The target is the ribosome maturation factor RimM from a Marinimicrobia bacterium.

Target sequence: MNSNSKHSLDNFIPIGKIIKPKGLKGEVKVFLYNTDSNSVKEDIDFFINSKKECFDSYKLERFYKTSKYHLLKFHDIDDRDKAFNICDKKLYVLREDLNGAKGTYLVDLIGFFVKDEFGKNCGKVIDVINLPTNNALLINCENKEIMIPIIDQFIKLFDYENELIVVKNSSVFLEEC

Starting minibinder sequence: MSREEFRRRIRRLRRILERMFRRVIEEYEESLSEGGGDDFISPDIYYENILFYYDALEYLDRL

Here is the predicted structure of the unmutated complex.
């Protein structure tokens, strides 16, 4: 497991969050912010911020994609205990390994409309806030600003083609609308 | 960004987070006292949201 402190902090680009172990052999469930990007490739380095400003490097062994979630197996993460140690953390790649197309960066979400699963208007993204554990959407909903974490429990999908975010479990944070 | 603009931005974000943190705690406590039902929201959902606001506020206080 390698720490890569030679890279500037702004070169680590968050592409998702590792959710939980799957099985006993080191696989993990991941929530990817853009499922249509080719950000997950077997020939690039992946990074996890395990401590303040310390990024540990990982090589991908296997990637399995489904319509609902994605599984990753990293080299040297070969049991459930090791898998637990990387869960609930953001997953990064280097900026140089991304093509920069629309949808590559979380800031590309600024200006997107927000709706819940039932089609109810929940406002518009006005900013994306960088936070250590979860990045967040700052949303303006009828002159009230709300902030929600970018996590699987609240994000059903990012529709980059229609500039739309569909949220779920929204009654937890939209009650004041 | 100027130092003044940065501090103003931090105060704004902190106010938003404090309001939402207080609200989600109140809603969780209300859900417990109402005893659940068909529109029950799992405690894990409330916990995840509460933890997010707590961690975000703690981070902003250190800036």
């Amino acid at each position: 497991m390698n720490s890569n402190s030679k890279h500037s902090l702004d070169n680590f680009i968050p592409i998702g969050k590792i959710i939980k172990p799957k099985g006993l052999k080191g696989e993990v469930k991941v929530f990817l912010y853009n499922t249509d990007s080719n950000s997950v490739k077997e020939d690039i380095d992946f990074f996890i911020n395990s401590k303040k400003e310390c990024f540990d490097s990982y090589k991908l062994e296997r990637f399995y994609k489904t319509s609902k979630y994605h599984l990753l197996k990293f080299h040297d993460i070969d049991d459930r205990d090791k898998a637990f140690n990387i869960c609930d953390k953001k997953l990064y790649v280097l900026r140089e390994d991304l093509n920069g197309a629309k949808g590559t960066y979380l800031v590309d979400l600024i200006g997107f409309f927000v709706k819940d699963e039932f089609g109810k208007n929940c406002g518009k993204v006005i900013d994306v806030i960088n936070l250590p554990t979860n990045n967040a959407l700052l949303i303006n909903c009828e002159n009230k600003e709300i902030m929600i974490p970018i996590i699987d429990q609240f994000i059903k999908l990012f529709d980059y083609e229609n500039e739309l975010i569909v949220v779920k479990n929204s009654s937890v944070f939209l009650e004041e609308c | 960004m100027s130092r003044e603009e940065f501090r103003r931005r931090i105060r704004r974000l902190r106010r938003i987070l404090e309001r939402m943190f207080r609200r989600v705690i109140e809603e969780y406590e209300e859900s417990l006292s109402e005893g659940g039902g068909d529109d029950f929201i799992s405690p894990d959902i409330y916990y995840e949201n509460i933890l997010f606001y707590y961690d975000a506020l703690e981070y902003l206080d250190r800036l």

All structures and binding effects described here are computed predictions, not measurements.

The first trial applies R9->E and I16->L to the starting design, which serves as the template until a better variant replaces it. In the binder's first helix, R9 forms a salt bridge with target D127, and I16 rests against target E145, I146 and M147. According to the prediction, the pair makes the binder far worse at holding the target. No reliable bound structure emerges. A glutamate facing D127 would plausibly be repelled, but its effect cannot be separated from that of the leucine.

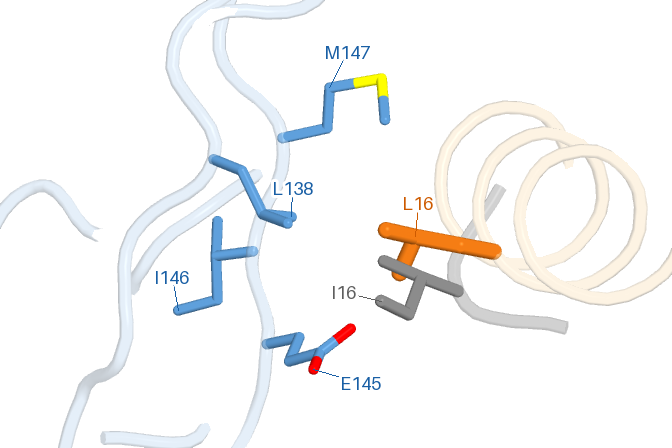
I16->L beside target L138, E145, I146 and M147, with the old side chain gray, the new one orange and target residues blue. Throughout, dashed lines are the polar contacts of just the one model drawn; the text counts only contacts that most of the models share.

The second trial makes E48->D and Y53->K in the second helix, where E48 lies near the like-charged target D88 and Y53 hydrogen-bonds to the backbone of target M147. With these changes, the binder likely ranks below the template. D48 hydrogen-bonds to target Q153, but K53 only grazes M147. Losing the backbone bond may outweigh the contacts gained.

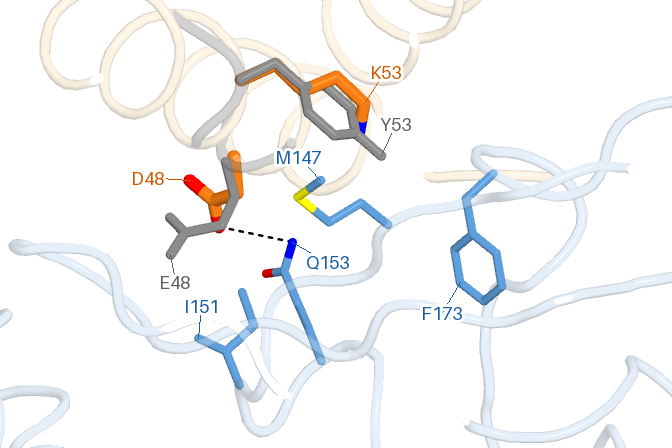
E48->D and Y53->K with target M147, I151, Q153 and F173.

The third trial makes E27->L in the first helix, where the glutamate only brushes target S171 and V172. This variant is predicted to be a stronger binder than the template, and replaces it. L27 settles against V172, suggesting that a nonpolar side chain suits this valine better than a charged group that is costly to shield from water.

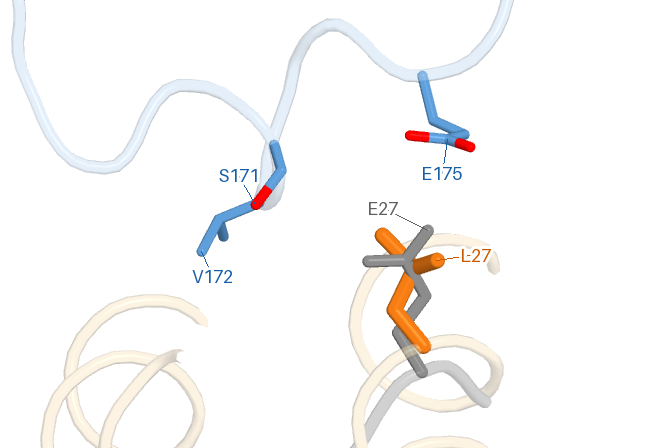
E27->L with target S171, V172 and E175.

The fourth trial combines R14->I, M20->F and E48->Q. In the first helix, R14 has no lasting target contact, while M20 lies against target I146, M147 and F173. In this template, E48 hydrogen-bonds to target Q153. The new sequence is expected to bind much more loosely, and its placement is uncertain. A rigid ring may not fit where flexible methionine does, although the other changes could also be responsible.

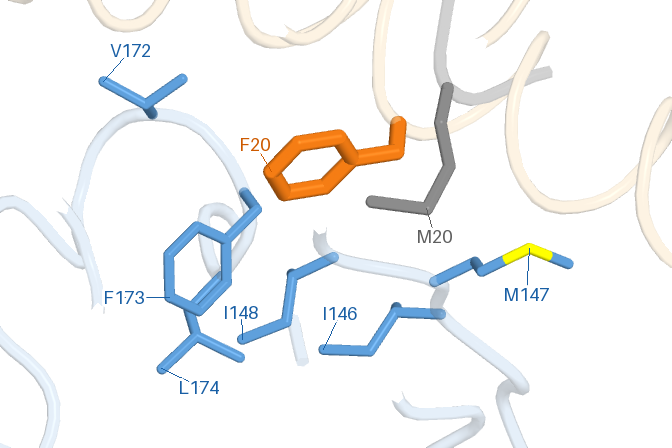
M20->F laid onto the earlier design's pose, with target I146, M147, I148 and F173.

The fifth trial makes L13->F, R19->K and E48->D. In the first helix, L13 touches target I129 and M147, and R19 leans on target K144 while hydrogen-bonding to the backbone of target E145. E48 engages target Q153. For this binder, the modelled association is strongly disfavored relative to the template. F13 additionally reaches target L138 and D48 keeps the hydrogen bond, but K19 makes no stable contact. The lost arginine contacts are a likely cause, since lysine preserves the charge but has less reach and fewer hydrogen-bond donors.

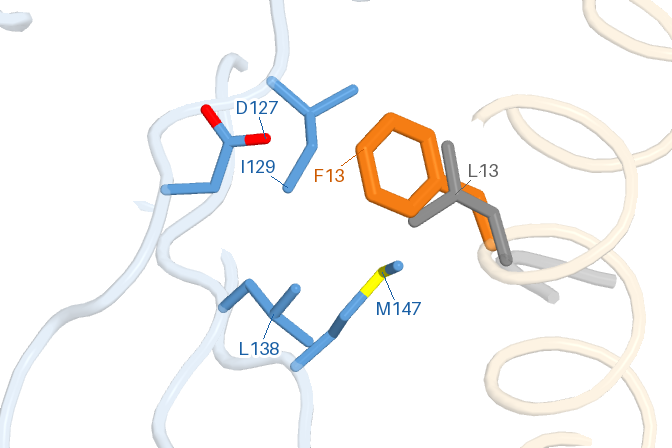
L13->F with target D127, I129, L138 and M147.

The sixth trial pairs E48->Q, opposite target Q153, with F52->W in the second helix, where the phenylalanine sits among target L131, N134, A136, I148 and P149. The binder is predicted to hold the target about as firmly, and the template stays. Q48 retains the hydrogen bond and W52 adds target M147 to its neighbors. The site apparently tolerates a larger ring, and bonding to Q153 seems not to require a charge.

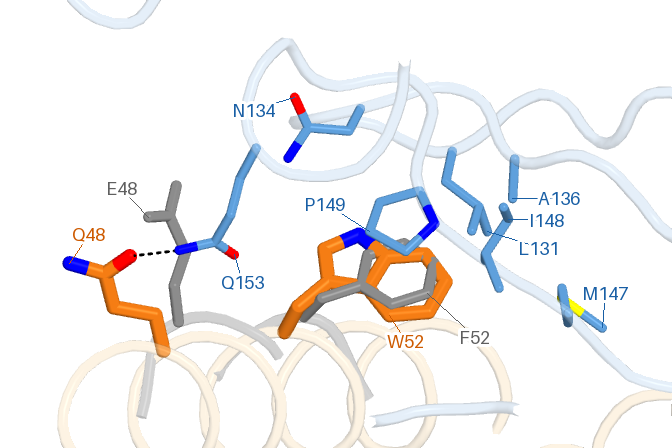
F52->W and E48->Q with target L131, N134, A136, M147, I148, P149 and Q153.

The seventh trial makes L27->I at the contact with target V172. According to the prediction, the binder is no better or worse at holding the target, so leucine is kept. I27 only skims target S171 and V172, which suggests that the earlier gain owed something to removing glutamate and not solely to close packing.

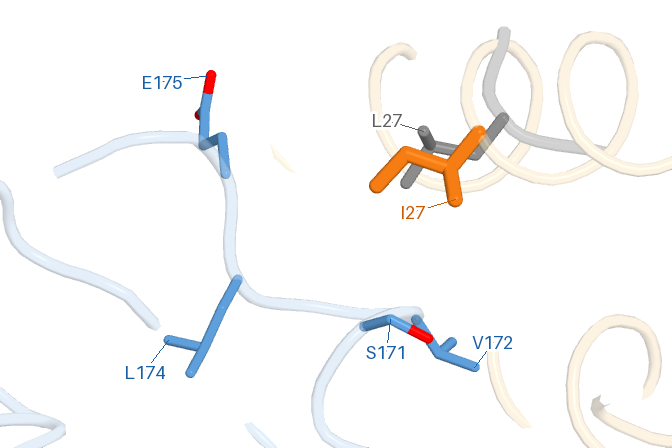
L27->I with target S171, V172, L174 and E175.

The eighth trial makes R9->A, L27->V and Y53->A, whose original side chains meet target D127, V172 and the M147 backbone, respectively. The binder likely ranks far below the template, with no dependable model of the complex. Removing two polar anchors together is a plausible explanation, but no change is isolated.

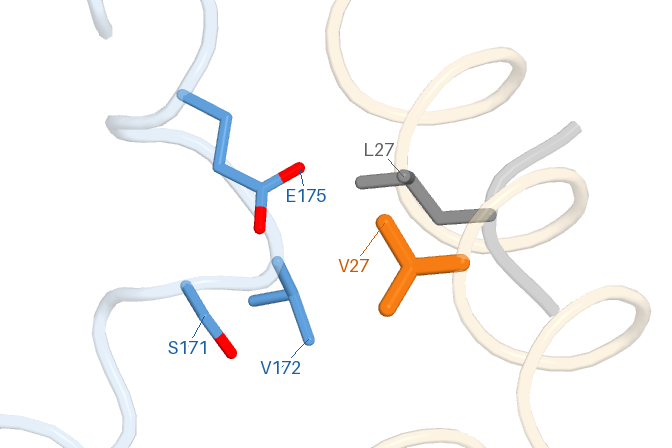
L27->V with target S171, V172 and E175.

The ninth trial combines R9->Y, at the salt bridge to target D127, with I45->L in the second helix, where isoleucine touches target F154 and N169. The variant is computed to be a stronger binder and becomes the template. Y9 hydrogen-bonds to D127, so a neutral donor can apparently serve here, while L45 extends its contacts to target Q153 and V172. Leucine's shape may cover this patch better, though either change could supply the gain.

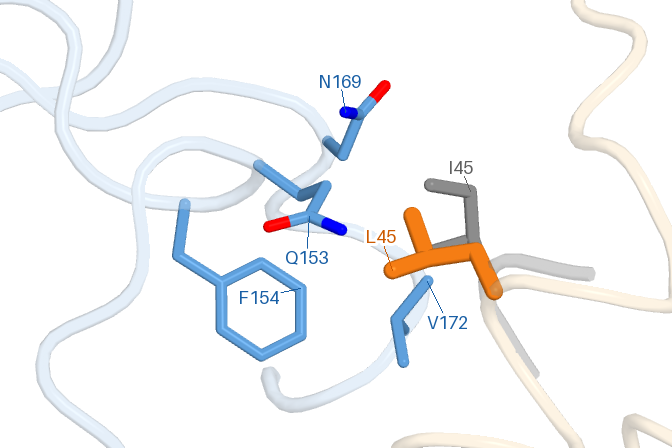
I45->L with target Q153, F154, N169 and V172.

The tenth trial makes R19->I alone. The arginine lies against target K144, despite their like charges, and bonds to the backbone of target E145. The sequence is predicted to bind far more loosely. I19 has no persistent partner, and binder F52 loses target I148. Isoleucine's side chain cannot donate a hydrogen bond, and the arginine's contacts appear to be worth more than any relief from repulsion.

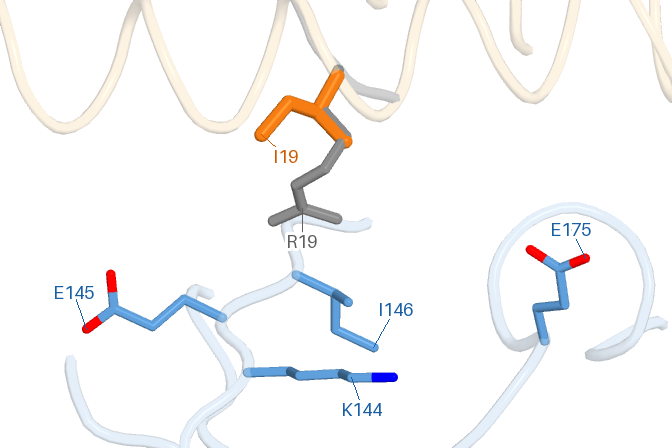
R19->I with target K144, E145, I146 and E175.

The eleventh trial makes E48->R and Y59->L. E48 bonds to target Q153, and Y59, late in the second helix, covers target L131 and P132. The computed association is strongly disfavored relative to the template. Without a trustworthy bound structure, the charge reversal and the loss of a flat ring against proline both remain possible causes.

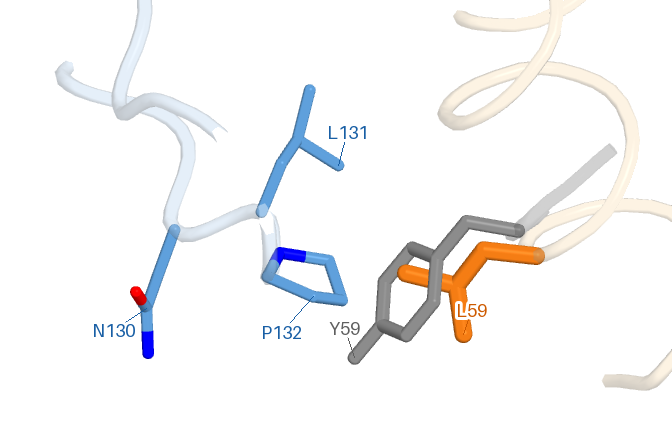
Y59->L with target N130, L131 and P132.

The twelfth trial makes R12->M and R19->Q in the first helix. Both arginines engage target E145, R12 through a salt bridge and R19 through its backbone. The binder is expected to hold the target much less firmly. M12 scarcely reaches target L138, and Q19 finds no steady partner. Releasing both holds on E145 probably explains the decline, in keeping with the other replacements of R19.

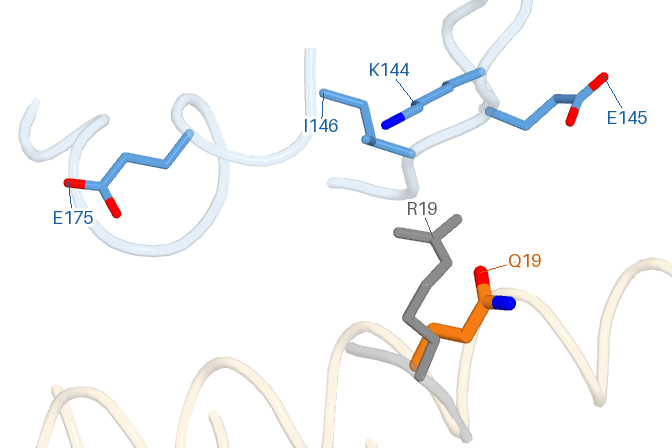
R19->Q with target K144, E145, I146 and E175.

The thirteenth trial makes I16->M, where isoleucine rests on target E145 and I146. According to the prediction, the change makes the binder far worse at holding the target. M16 trades I146 for target L138 and M147, while binder R19 loses contact with target K144. The compact, branched isoleucine may seat the helix on this strand in a way that a longer, flexible chain does not.

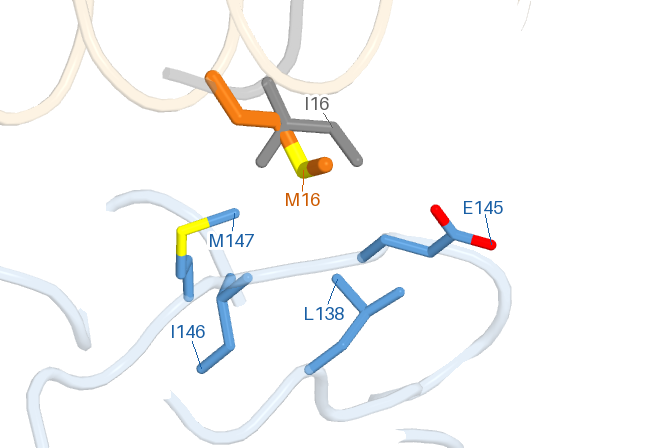
I16->M with target L138, E145, I146 and M147.

The fourteenth trial makes L17->D at a first-helix contact with target M147. The binder likely ranks far below the template, and no convincing complex is obtained. Aspartate would put a charge against a nonpolar side chain and is also a poorer helix former, so both packing and folding may suffer.

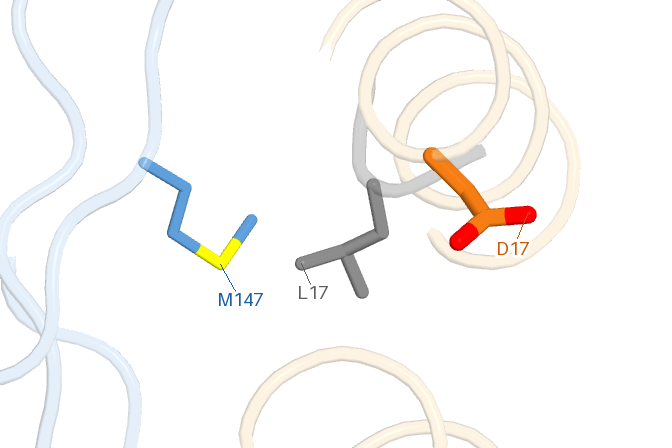
L17->D laid onto the earlier design's pose, with target M147.

The fifteenth trial combines I16->Y, R23->Y and F52->V. I16 touches target E145 and I146, R23 in the same helix meets target E175, and F52 occupies the patch around target L131 and P149. The variant is predicted to be a much weaker binder than the template and cannot be placed reliably. Crowding at position 16 and a gap at position 52 are reasonable but unseparated explanations.

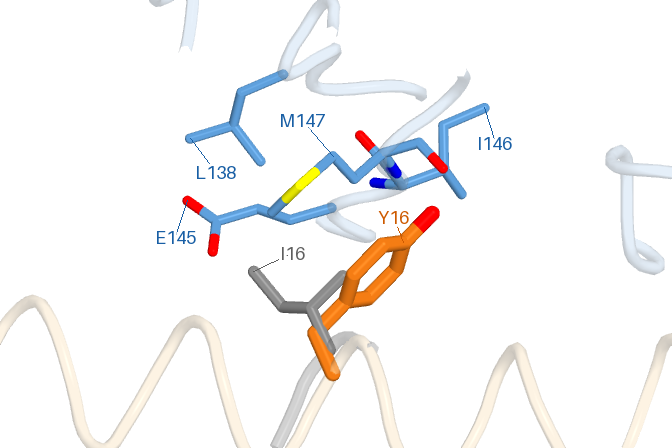
I16->Y laid onto the earlier design's pose, with target L138, E145, I146 and M147.

The sixteenth trial makes F40->P in the binder's loop, with D55->S and L57->I in the second helix. None of the original residues contacts the target consistently. The sequence is predicted to bind more tightly and becomes the template. S55 lightly touches target T133, P40 and I57 have no regular contact, and binder F52 loses target A136 and I148. These contacts do not explain the gain, although proline might stiffen the loop.

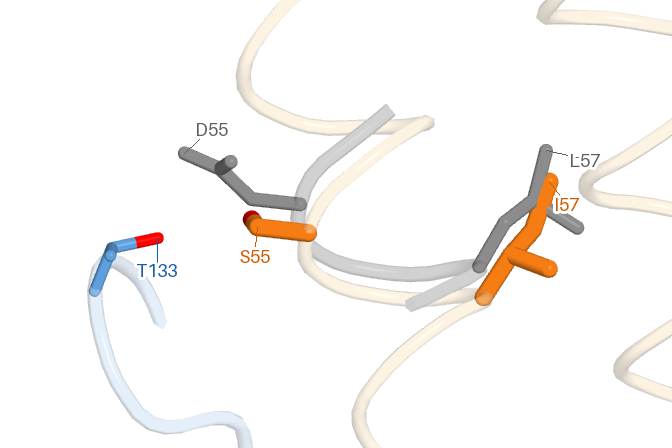
D55->S and L57->I with target T133.

The seventeenth trial makes L17->F, M20->Y and N49->W. L17 touches target M147, M20 touches target I146, M147 and F173, and N49 in the second helix touches target F154. The modelled association is disfavored relative to the template. F17 gains target L131, Y20 bonds to the F173 backbone, and W49 gains target V172 and F173. However, binder L13 and I16 lose some packing and R19 loses its backbone bond, suggesting that the added bulk displaces the first helix.

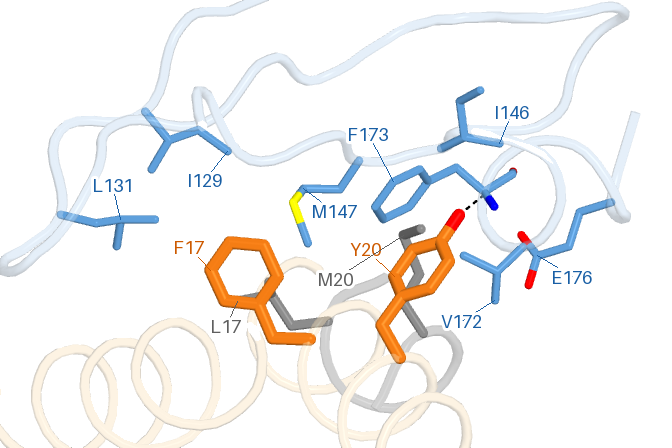
M20->Y and L17->F with target L131, I146, M147 and F173.

The eighteenth trial makes Y59->F, where tyrosine lies over target L131 and P132. The binder is expected to hold the target about as firmly, and tyrosine is retained. F59 keeps the same contacts, implying that the ring matters more than its hydroxyl.

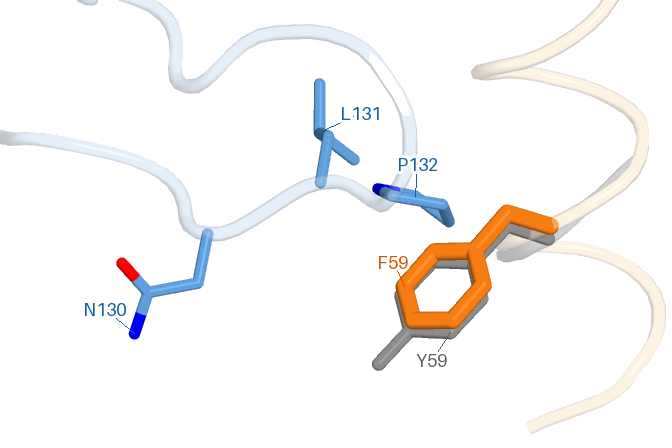
Y59->F with target N130, L131 and P132.

The nineteenth trial pairs I41->N in the loop with Y46->F in the second helix. Both original residues touch target V172, and I41 also meets target N169. According to the prediction, the pair makes the binder far worse at holding the target. F46 stays on V172, whereas N41 disengages, and binder M20 and L45 lose target F173 and F154, respectively. Loss of the loop's nonpolar anchor is the likelier cause, though it is not tested alone.

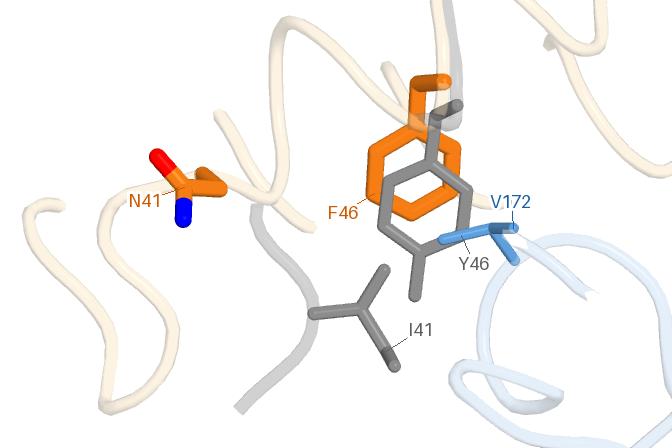
I41->N and Y46->F with target V172, the old binder laid onto the new pose.

The best design is the template from the sixteenth trial. It carries R9->Y, E27->L, F40->P, I45->L, D55->S and L57->I, and is predicted to bind far better than the starting design.

Final sequence: MSREEFRRYIRRLRRILERMFRRVIELYEESLSEGGGDDPISPDLYYENILFYYSAIEYLDRL

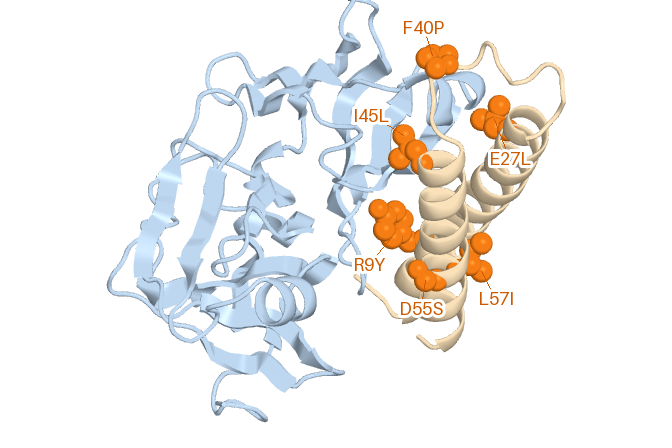
The final complex, with the target pale blue, the binder pale orange and side chains that differ from the start as orange spheres.

The predictions favor a binder that combines closely fitted nonpolar side chains with hydrogen bonds to the backbone of the target strand around E145 to M147. Binder L13, I16, L17 and M20 supply the packing, while R19 and Y53 supply those bonds. Single changes give the clearest support for isoleucine at 16, a nonpolar residue at 17 and arginine at 19. Combined changes also point to arginine at 12, facing target E145, and a hydrogen-bond donor at 9, facing target D127.

Around target F154 and V172, the predictions favor aliphatic residues at binder positions 27, 41 and 45. Near target L131, they favor aromatic rings at binder positions 52 and 59, with some freedom in the choice of ring, while position 48 appears to accept glutamate or glutamine opposite target Q153. They disfavor charged or polar groups at the nonpolar contacts, removal of the backbone-bonding side chains, and added bulk that gains contacts at the expense of existing ones.